Mutating a minibinder against an archaeal exosome subunit

The target was an exosome subunit from Euryarchaeota, possibly a single domain of it: MFHSVELRAYCHATEEETRVEGAMRCLSPWGVLQMKRSEGHYGNPIVLITCHLEDSGEIAKFWRRLKEAGAIPEIVETLQERVDDEGVLHLRFDKQKAFAGSIDLARVDDVVAVQAKVAAYPAKKSNAVKVALRYLQEV

The starting design was a 79-residue minibinder: SKRKVIKKLLKAIDKLSSNGGEPNYVLTIRDSKGETILKAYYPPDIESEEELEEITEDVLEKAQKKFGEDVSVEIEKIN

The predicted pose of the binder on its target:
């Protein structure tokens, strides 16, 4: 009951791209990573690494991986706060812990950001929360 | 057609992703400076050197059309 899931992480100039790639693969070990290169506030290089999931089977495997890591209960308990007015579920995972193989919701700003577009009709927060809750309870 | 081979590669990568497990191969596309543009994990199992050459050539043609003529494509086994 999600249209899509997108993972995003920044690789700053002081970081190795392969480590950030490893963090992304911890959350989604397959698929296609794209790199968009730009400059930050002071002209320092920044790489945005993204992974976009639209296939329902790939989306289901993403959530199953989160279930196996034990992340689903906290997401469910705090779901109202994580869904925006447009029906997008936002999650933030600890990037450094993900590189080390641990899937943990972030307590810091250095994250792998996840945006999951909920298939809610009409597309508003209250409907999106209900749809997402039902889906995540059945994972 | 060579487009058909690229489509098959991308579909095979998607199917391997859908099945889970550890990736066996990584396909990397780099720009003219050697910087990575794209990485695709779970490429299909490659049964022959001739098949590897065909896949690499087909992906290179598509990458050149999309990202410019000076890109490179590499497929590596990662286990």
């Amino acid at each position: 009951m999600f249209h899509s899931v997108e993972l995003r992480a920044y690789c700053h100039a002081t970081e190795e791209e392969t480590r950030v790639e490893g963090a992304m693969r911890c959350l989604s070990p397959w698929g296609v990573l794209q790199m968009k290169r730009s400059e930050g506030h002071y002209g320092n290089p920044i790489v945005l690494i993204t992974c976009h999931l639209e296939d329902s089977g790939e989306i289901a495997k993403f959530w199953r991986r989160l279930k196996e890591a034990g992340a689903i209960p906290e997401i469910v308990e705090t779901l109202q706060e994580r869904v925006d007015d447009e029906g997008v579920l936002h999650l933030r995972f600890d990037k450094q812990k993900a590189f080390a193989g641990s899937i943990d919701l972030a307590r810091v700003d250095d994250v792998v950001a996840v945006q999951a577009k909920v298939a809610a009709y009409p597309a508003k927060k209250s409907n999106a929360v209900k749809v997402a809750l039902r889906y995540l309870q059945e994972v | 057609s060579k487009r058909k081979v690229i489509k098959k590669l991308l579909k095979a990568i998607d199917k391997l992703s859908s099945n889970g497990g550890e990736p066996n191969y990584v396909l990397t596309i780099r720009d003219s400076k050697g910087e990575t543009i794209l990485k695709a994990y779970y490429p299909p199992d490659i049964e022959s050197e001739e098949e590897l050459e065909e896949i690499t050539e087909d992906v290179l043609e598509k990458a050149q059309k999309k990202f410019g003529e000076d890109v490179s494509v590499e497929i590596e086994k990662i286990n």

The site centred on target residues Pro29 to Arg37, a loop leading into a strand, with the helical Glu21 and Arg25 alongside. The binder's second strand paired with this stretch through backbone hydrogen bonds, from Ile37 to target Met35, Lys39 to Leu33 and Tyr41 to Gly31. Two salt bridges joined binder Glu35 to target Arg37 and binder Lys39 to target Glu21.

The structures were modelled, and every effect on binding is a prediction drawn from them. Each trial mutated the running best, initially the starting design, and was compared with it.

Trial 1. Isoleucine in place of Leu38, in the binder's second strand, left predicted binding about the same. Leucine had packed against target Val32, whereas isoleucine only grazed Val32 through Met35. Binder Lys39 and Ala40 gained contacts with target Met35 and Val32, perhaps compensating. The mutation was not kept.

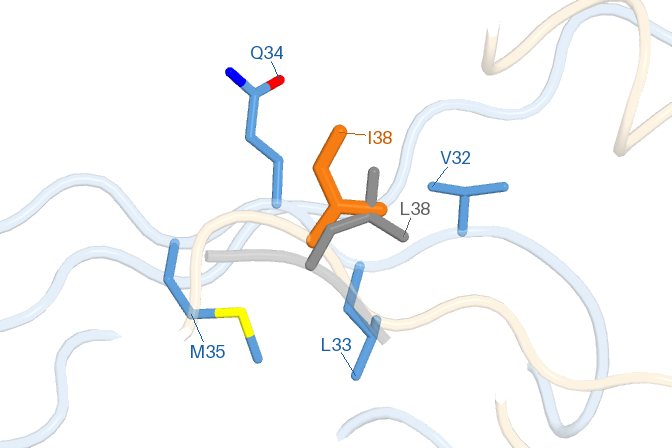
Isoleucine in place of Leu38 near target Val32 to Met35, with the old side chain gray, the new one orange and target residues blue. Throughout, dashed lines are the polar contacts of just the one model drawn; a bond that most other predictions lack is treated as absent in the text.

Trial 2. Threonine in place of Glu35 and aspartate in place of Tyr41 made the design far less likely to bind, by the model. No reliable pose emerged. The loop residue Glu35 had supplied the charge for target Arg37, while the strand residue Tyr41 had rested on target Arg25 and Leu33. A short, charged aspartate may suit that partly hydrophobic spot poorly, but either mutation could have been responsible.

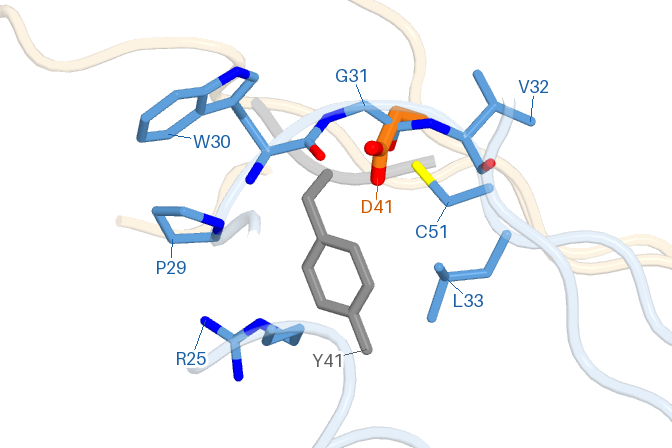
Aspartate in place of Tyr41, overlaid on the earlier pose near target Arg25 and Leu33.

Trial 3. With phenylalanine in place of Tyr41, predicted binding hardly changed. The ring still lay against target Arg25 and now met Trp30 instead of Leu33, though the backbone bond to Gly31 was gone. Tyrosine's hydroxyl therefore seemed dispensable. The running best stood.

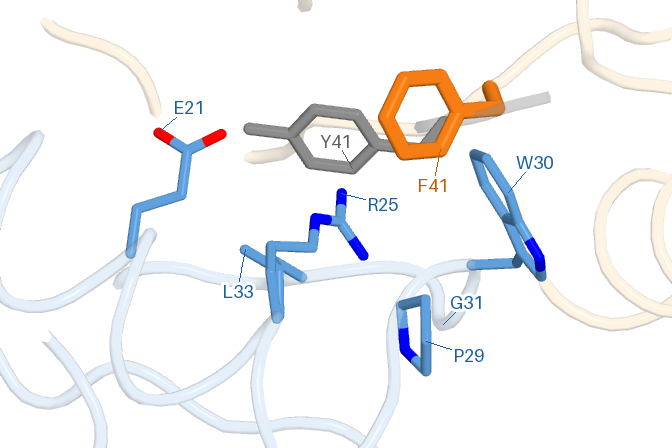
Phenylalanine in place of Tyr41, with target Arg25, Trp30 and Leu33.

Trial 4. Methionine in place of Lys39, in the second strand, was predicted to weaken binding greatly. The model could no longer place the binder with confidence. Methionine is similar in length to lysine and can make the same backbone bond to target Leu33, but it has no charge to offer Glu21. This single mutation pointed to that salt bridge as an anchor.

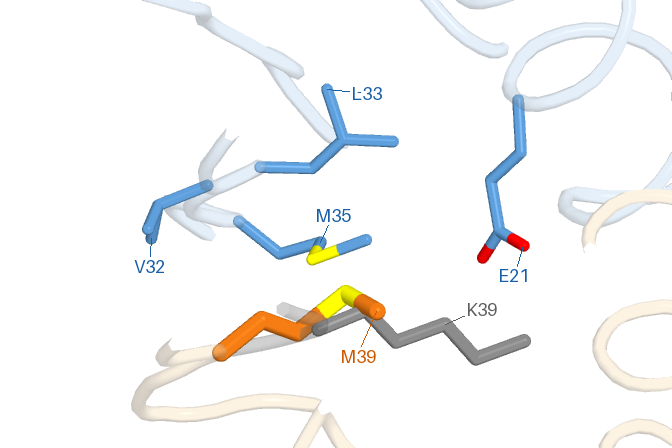
Methionine in place of Lys39, overlaid on the earlier pose near target Glu21 and Leu33.

Trial 5. Alanine in place of Val5 and glutamine in place of Glu35 made no appreciable difference to predicted binding. Position 5, in the first helix, had no steady target contact either way. Gln35 still leaned on target Arg37 without the salt bridge, and binder Tyr41 lost its backbone bond to Gly31. Both bonds appeared expendable, and neither mutation was kept.

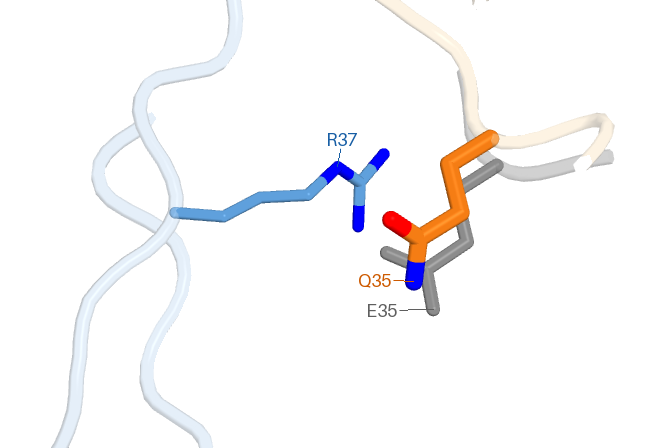
Glutamine in place of Glu35, beside target Arg37.

Trial 6. By the model, a design with glutamate in place of Ser18 and arginine in place of Tyr41 was much less likely to bind. Its pose was uncertain. Ser18, in a loop, had only brushed target Lys61. Arginine at 41 might repel target Arg25, but the oppositely charged aspartate had also appeared in a large loss. Charge of either sign may be unwelcome there, although neither mutation was tested alone.

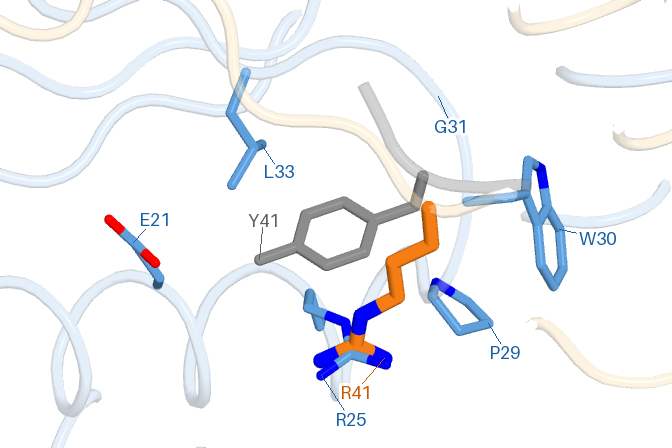
Arginine in place of Tyr41, overlaid on the earlier pose near target Arg25 and Leu33.

Trial 7. Leucine in place of Lys39 and isoleucine in place of Ala40 sharply weakened predicted binding. No dependable pose was found. Leucine, like methionine, could not form a salt bridge with target Glu21, which might have been enough. The bulkier isoleucine may also have crowded target Gly31 and Val32, which alanine had touched lightly.

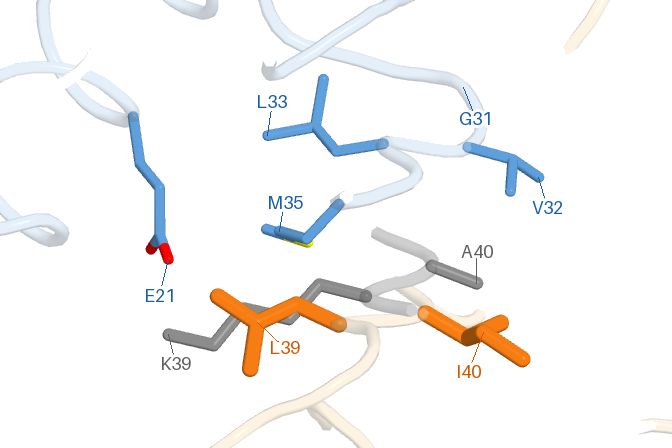
Leucine and isoleucine in place of Lys39 and Ala40, overlaid on the earlier pose near target Glu21 and Val32.

Trial 8. Tyrosine in place of Ser18 and aspartate in place of Thr36, both in loops, left the design less likely to bind, by the model. The binder's placement became doubtful. Thr36 had packed against target Met35 and hydrogen-bonded to Arg37 through the backbone. Aspartate brought negative charge toward a region containing target Glu17 and Glu21, a possible cost that could not be separated from the added bulk at 18.

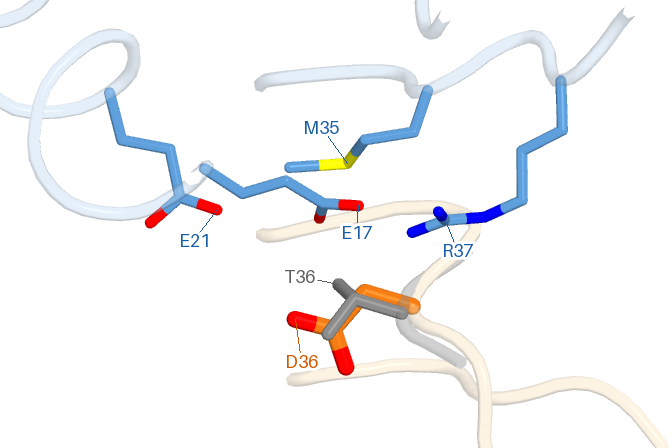
Aspartate in place of Thr36, with target Glu17, Glu21, Met35 and Arg37.

Trial 9. Serine in place of both Asp14 and Thr36 was predicted to strengthen binding. Ser36 kept the backbone bond to target Arg37 but gave up the packing on Met35, which binder Lys39 took up. In the first helix, Ser14 just reached target Glu58, where aspartate had made no steady contact. Removing a negative charge near that glutamate may have helped, though the pair shared the credit. This became the running best.

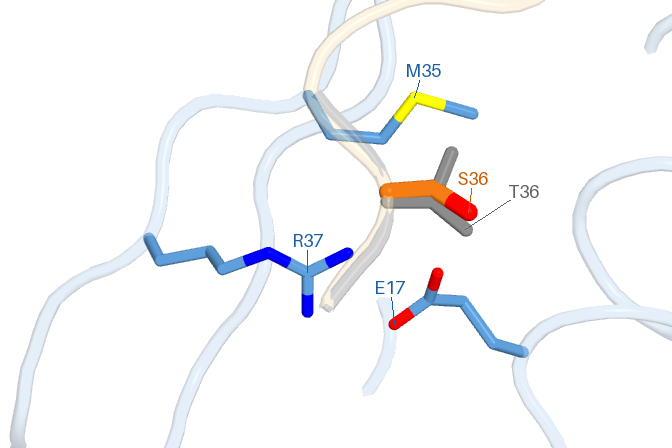
Serine in place of Thr36, with target Glu17, Met35 and Arg37.

Trial 10. Predicted binding held roughly level with serine in place of Tyr41 and tyrosine in place of Pro43. The pose shifted, Ser41 hydrogen-bonded to target Arg25, and binder Gly21 lost a backbone bond to Trp30. Loop position 43 stayed clear of the target. A ring at 41 was apparently not essential, at least in this combination. The pair was set aside.

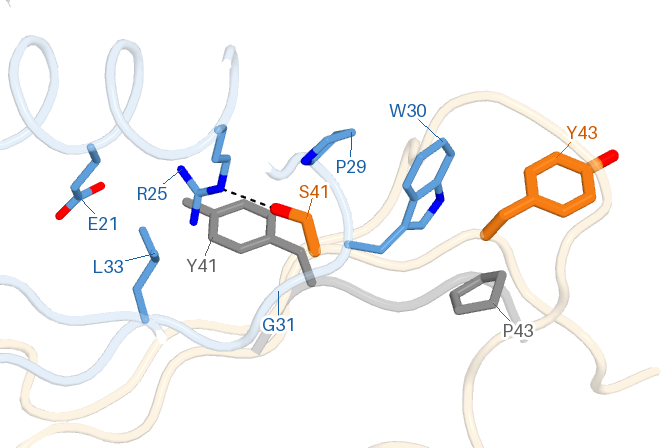
Serine and tyrosine in place of Tyr41 and Pro43, with target Arg25, Trp30 and Leu33.

Trial 11. Aspartate in place of Ser14, a reversion, and asparagine in place of Glu35 left the design about as likely to bind, by the model. Asn35 stayed against target Arg37, losing both the salt bridge and a like-charge encounter with Glu17, changes that may have offset each other. Binder Arg3 and Pro23 gained contacts with target Gln34 and Pro29. The tolerated reversion hinted, without proof, that Ser36 had mattered more in trial 9. Both serines stayed in the running best.

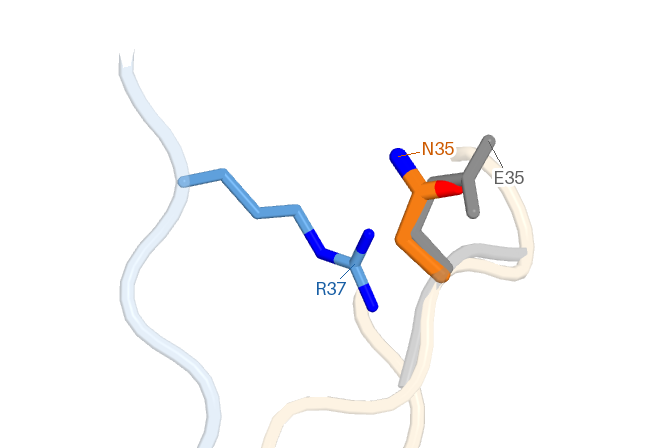
Asparagine in place of Glu35, beside target Arg37.

Trial 12. Glutamine in place of Tyr25, in the binder's first strand, strengthened predicted binding greatly. Neither residue made steady contact with the target. Nearby, binder Pro23 gained packing on target Pro29, while the backbone bonds from Gly21 to Trp30 and Tyr41 to Gly31 disappeared. These contacts did not explain so large a gain; an effect on the binder's own fold was one possibility. Gln25 joined the running best.

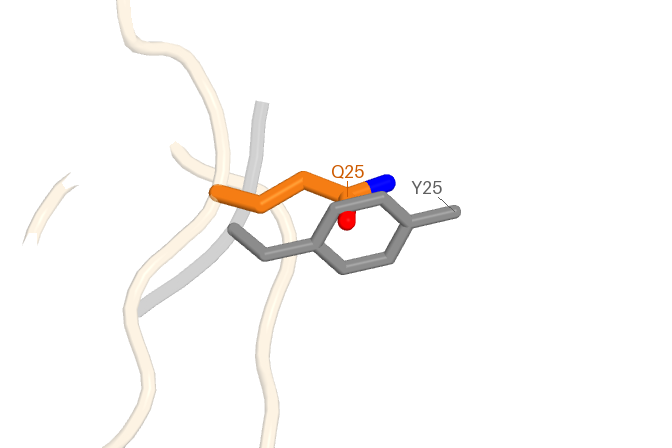
Glutamine in place of Tyr25, with no target residue close enough to draw.

Trial 13. With aspartate in place of Leu10 and phenylalanine in place of Ile37, the design was far less likely to bind, by the model. Phe37 preserved the backbone bond to target Met35. Asp10, in the first helix, still met target Val32, but set a charge against that hydrophobic residue and close to the like-charged Glu58. This seemed the likelier culprit, though it was not isolated. New contacts from binder Ile6, Ser14 and Ser17 did not make up the loss.

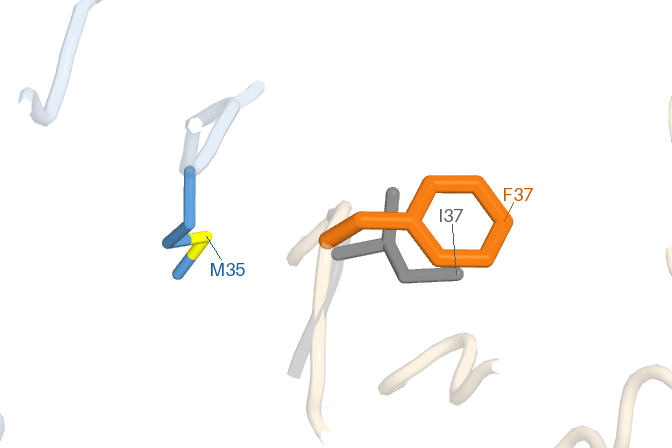
Phenylalanine in place of Ile37, beside target Met35.

Trial 14. Proline in place of Ser36 had little effect on predicted binding. The backbone bond to target Arg37 survived. Since proline has no amide hydrogen to donate, this loop position presumably bonded through its carbonyl oxygen and needed no hydroxyl. Serine was retained.

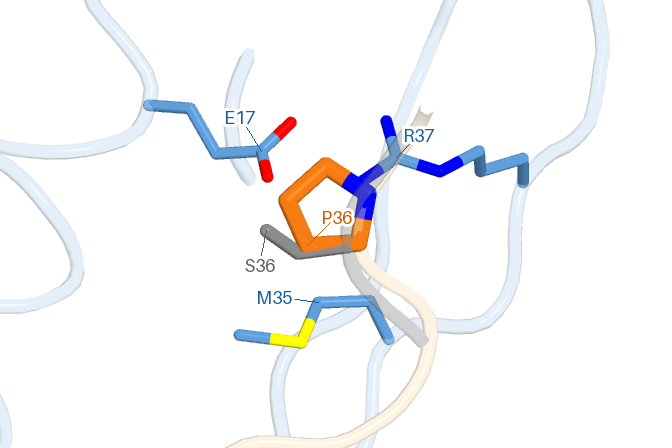
Proline in place of Ser36, with target Glu17, Met35 and Arg37.

Trial 15. Glutamate in place of Pro23 and histidine in place of Lys39 brought a steep fall in predicted binding. No trustworthy pose remained. Pro23 had nestled against target Pro29 and Trp30, a nonpolar patch ill suited to glutamate. Histidine, shorter than lysine and mostly neutral, was a poor partner for target Glu21. Either could have contributed, and the result fitted the earlier replacements of Lys39.

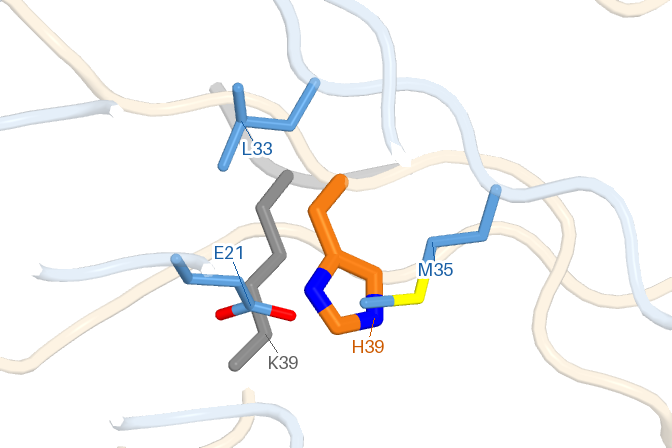
Histidine in place of Lys39, overlaid on the earlier pose near target Glu21, Leu33 and Met35.

Trial 16. Leucine in place of Ile37 and lysine in place of the binder's Glu61 made the design more likely to bind, by the model. Leu37 kept the backbone bond to target Met35, and position 61, in the second helix, had no steady target contact before or after. The contacts left the gain unexplained, and both mutations were carried forward.

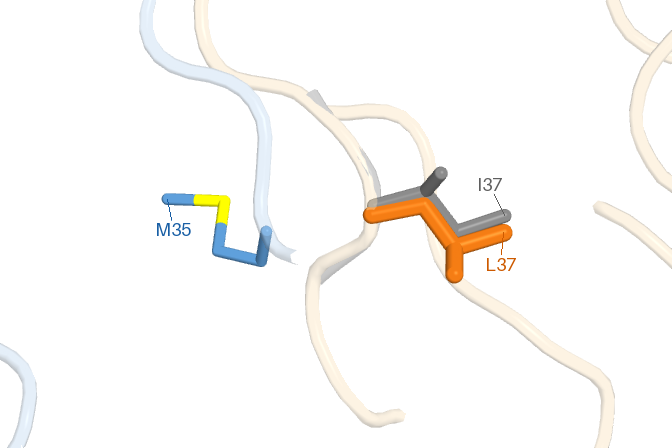
Leucine in place of Ile37, beside target Met35.

The overall best design came from trial 16 and carried Ser14, Gln25, Ser36, Leu37 and Lys61. It had a confidently modelled interface and was predicted to bind far better than the starting design: SKRKVIKKLLKAISKLSSNGGEPNQVLTIRDSKGESLLKAYYPPDIESEEELEEITEDVLKKAQKKFGEDVSVEIEKIN

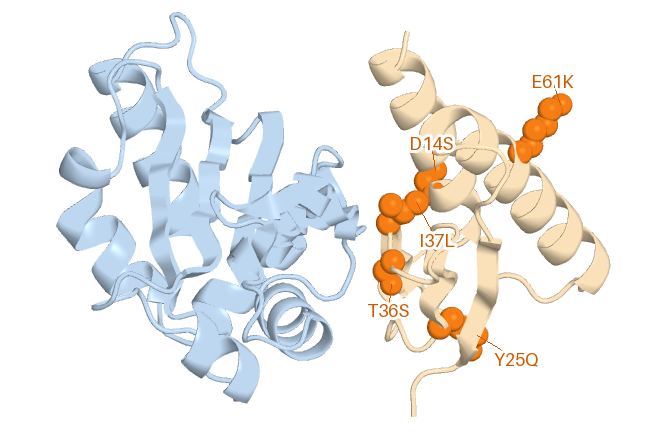
The final complex, with the target pale blue, the binder pale orange and the mutated side chains as orange spheres.

For this target, the predictions favored a binder strand paired with target Leu33 and Met35 through the backbone of positions 39 and 37. The clearest side-chain preference was lysine at 39, facing target Glu21; every design that replaced it fared much worse. Nonpolar residues covered the nonpolar surface, with binder Leu10, Leu38 and Ala40 on target Val32, and Pro23 on Pro29 and Trp30.

Binder position 41, against target Arg25, accepted tyrosine, phenylalanine or, with a shifted pose, serine. Position 35, against target Arg37, accepted glutamate or a neutral amide, and 36 suited serine or proline. Glutamine was strongly favored over tyrosine at 25, despite lying off the interface. On the weaker evidence of paired mutations, the predictions argued against charge at 41, acidic residues at 10, 23 and 36, and extra bulk at 40.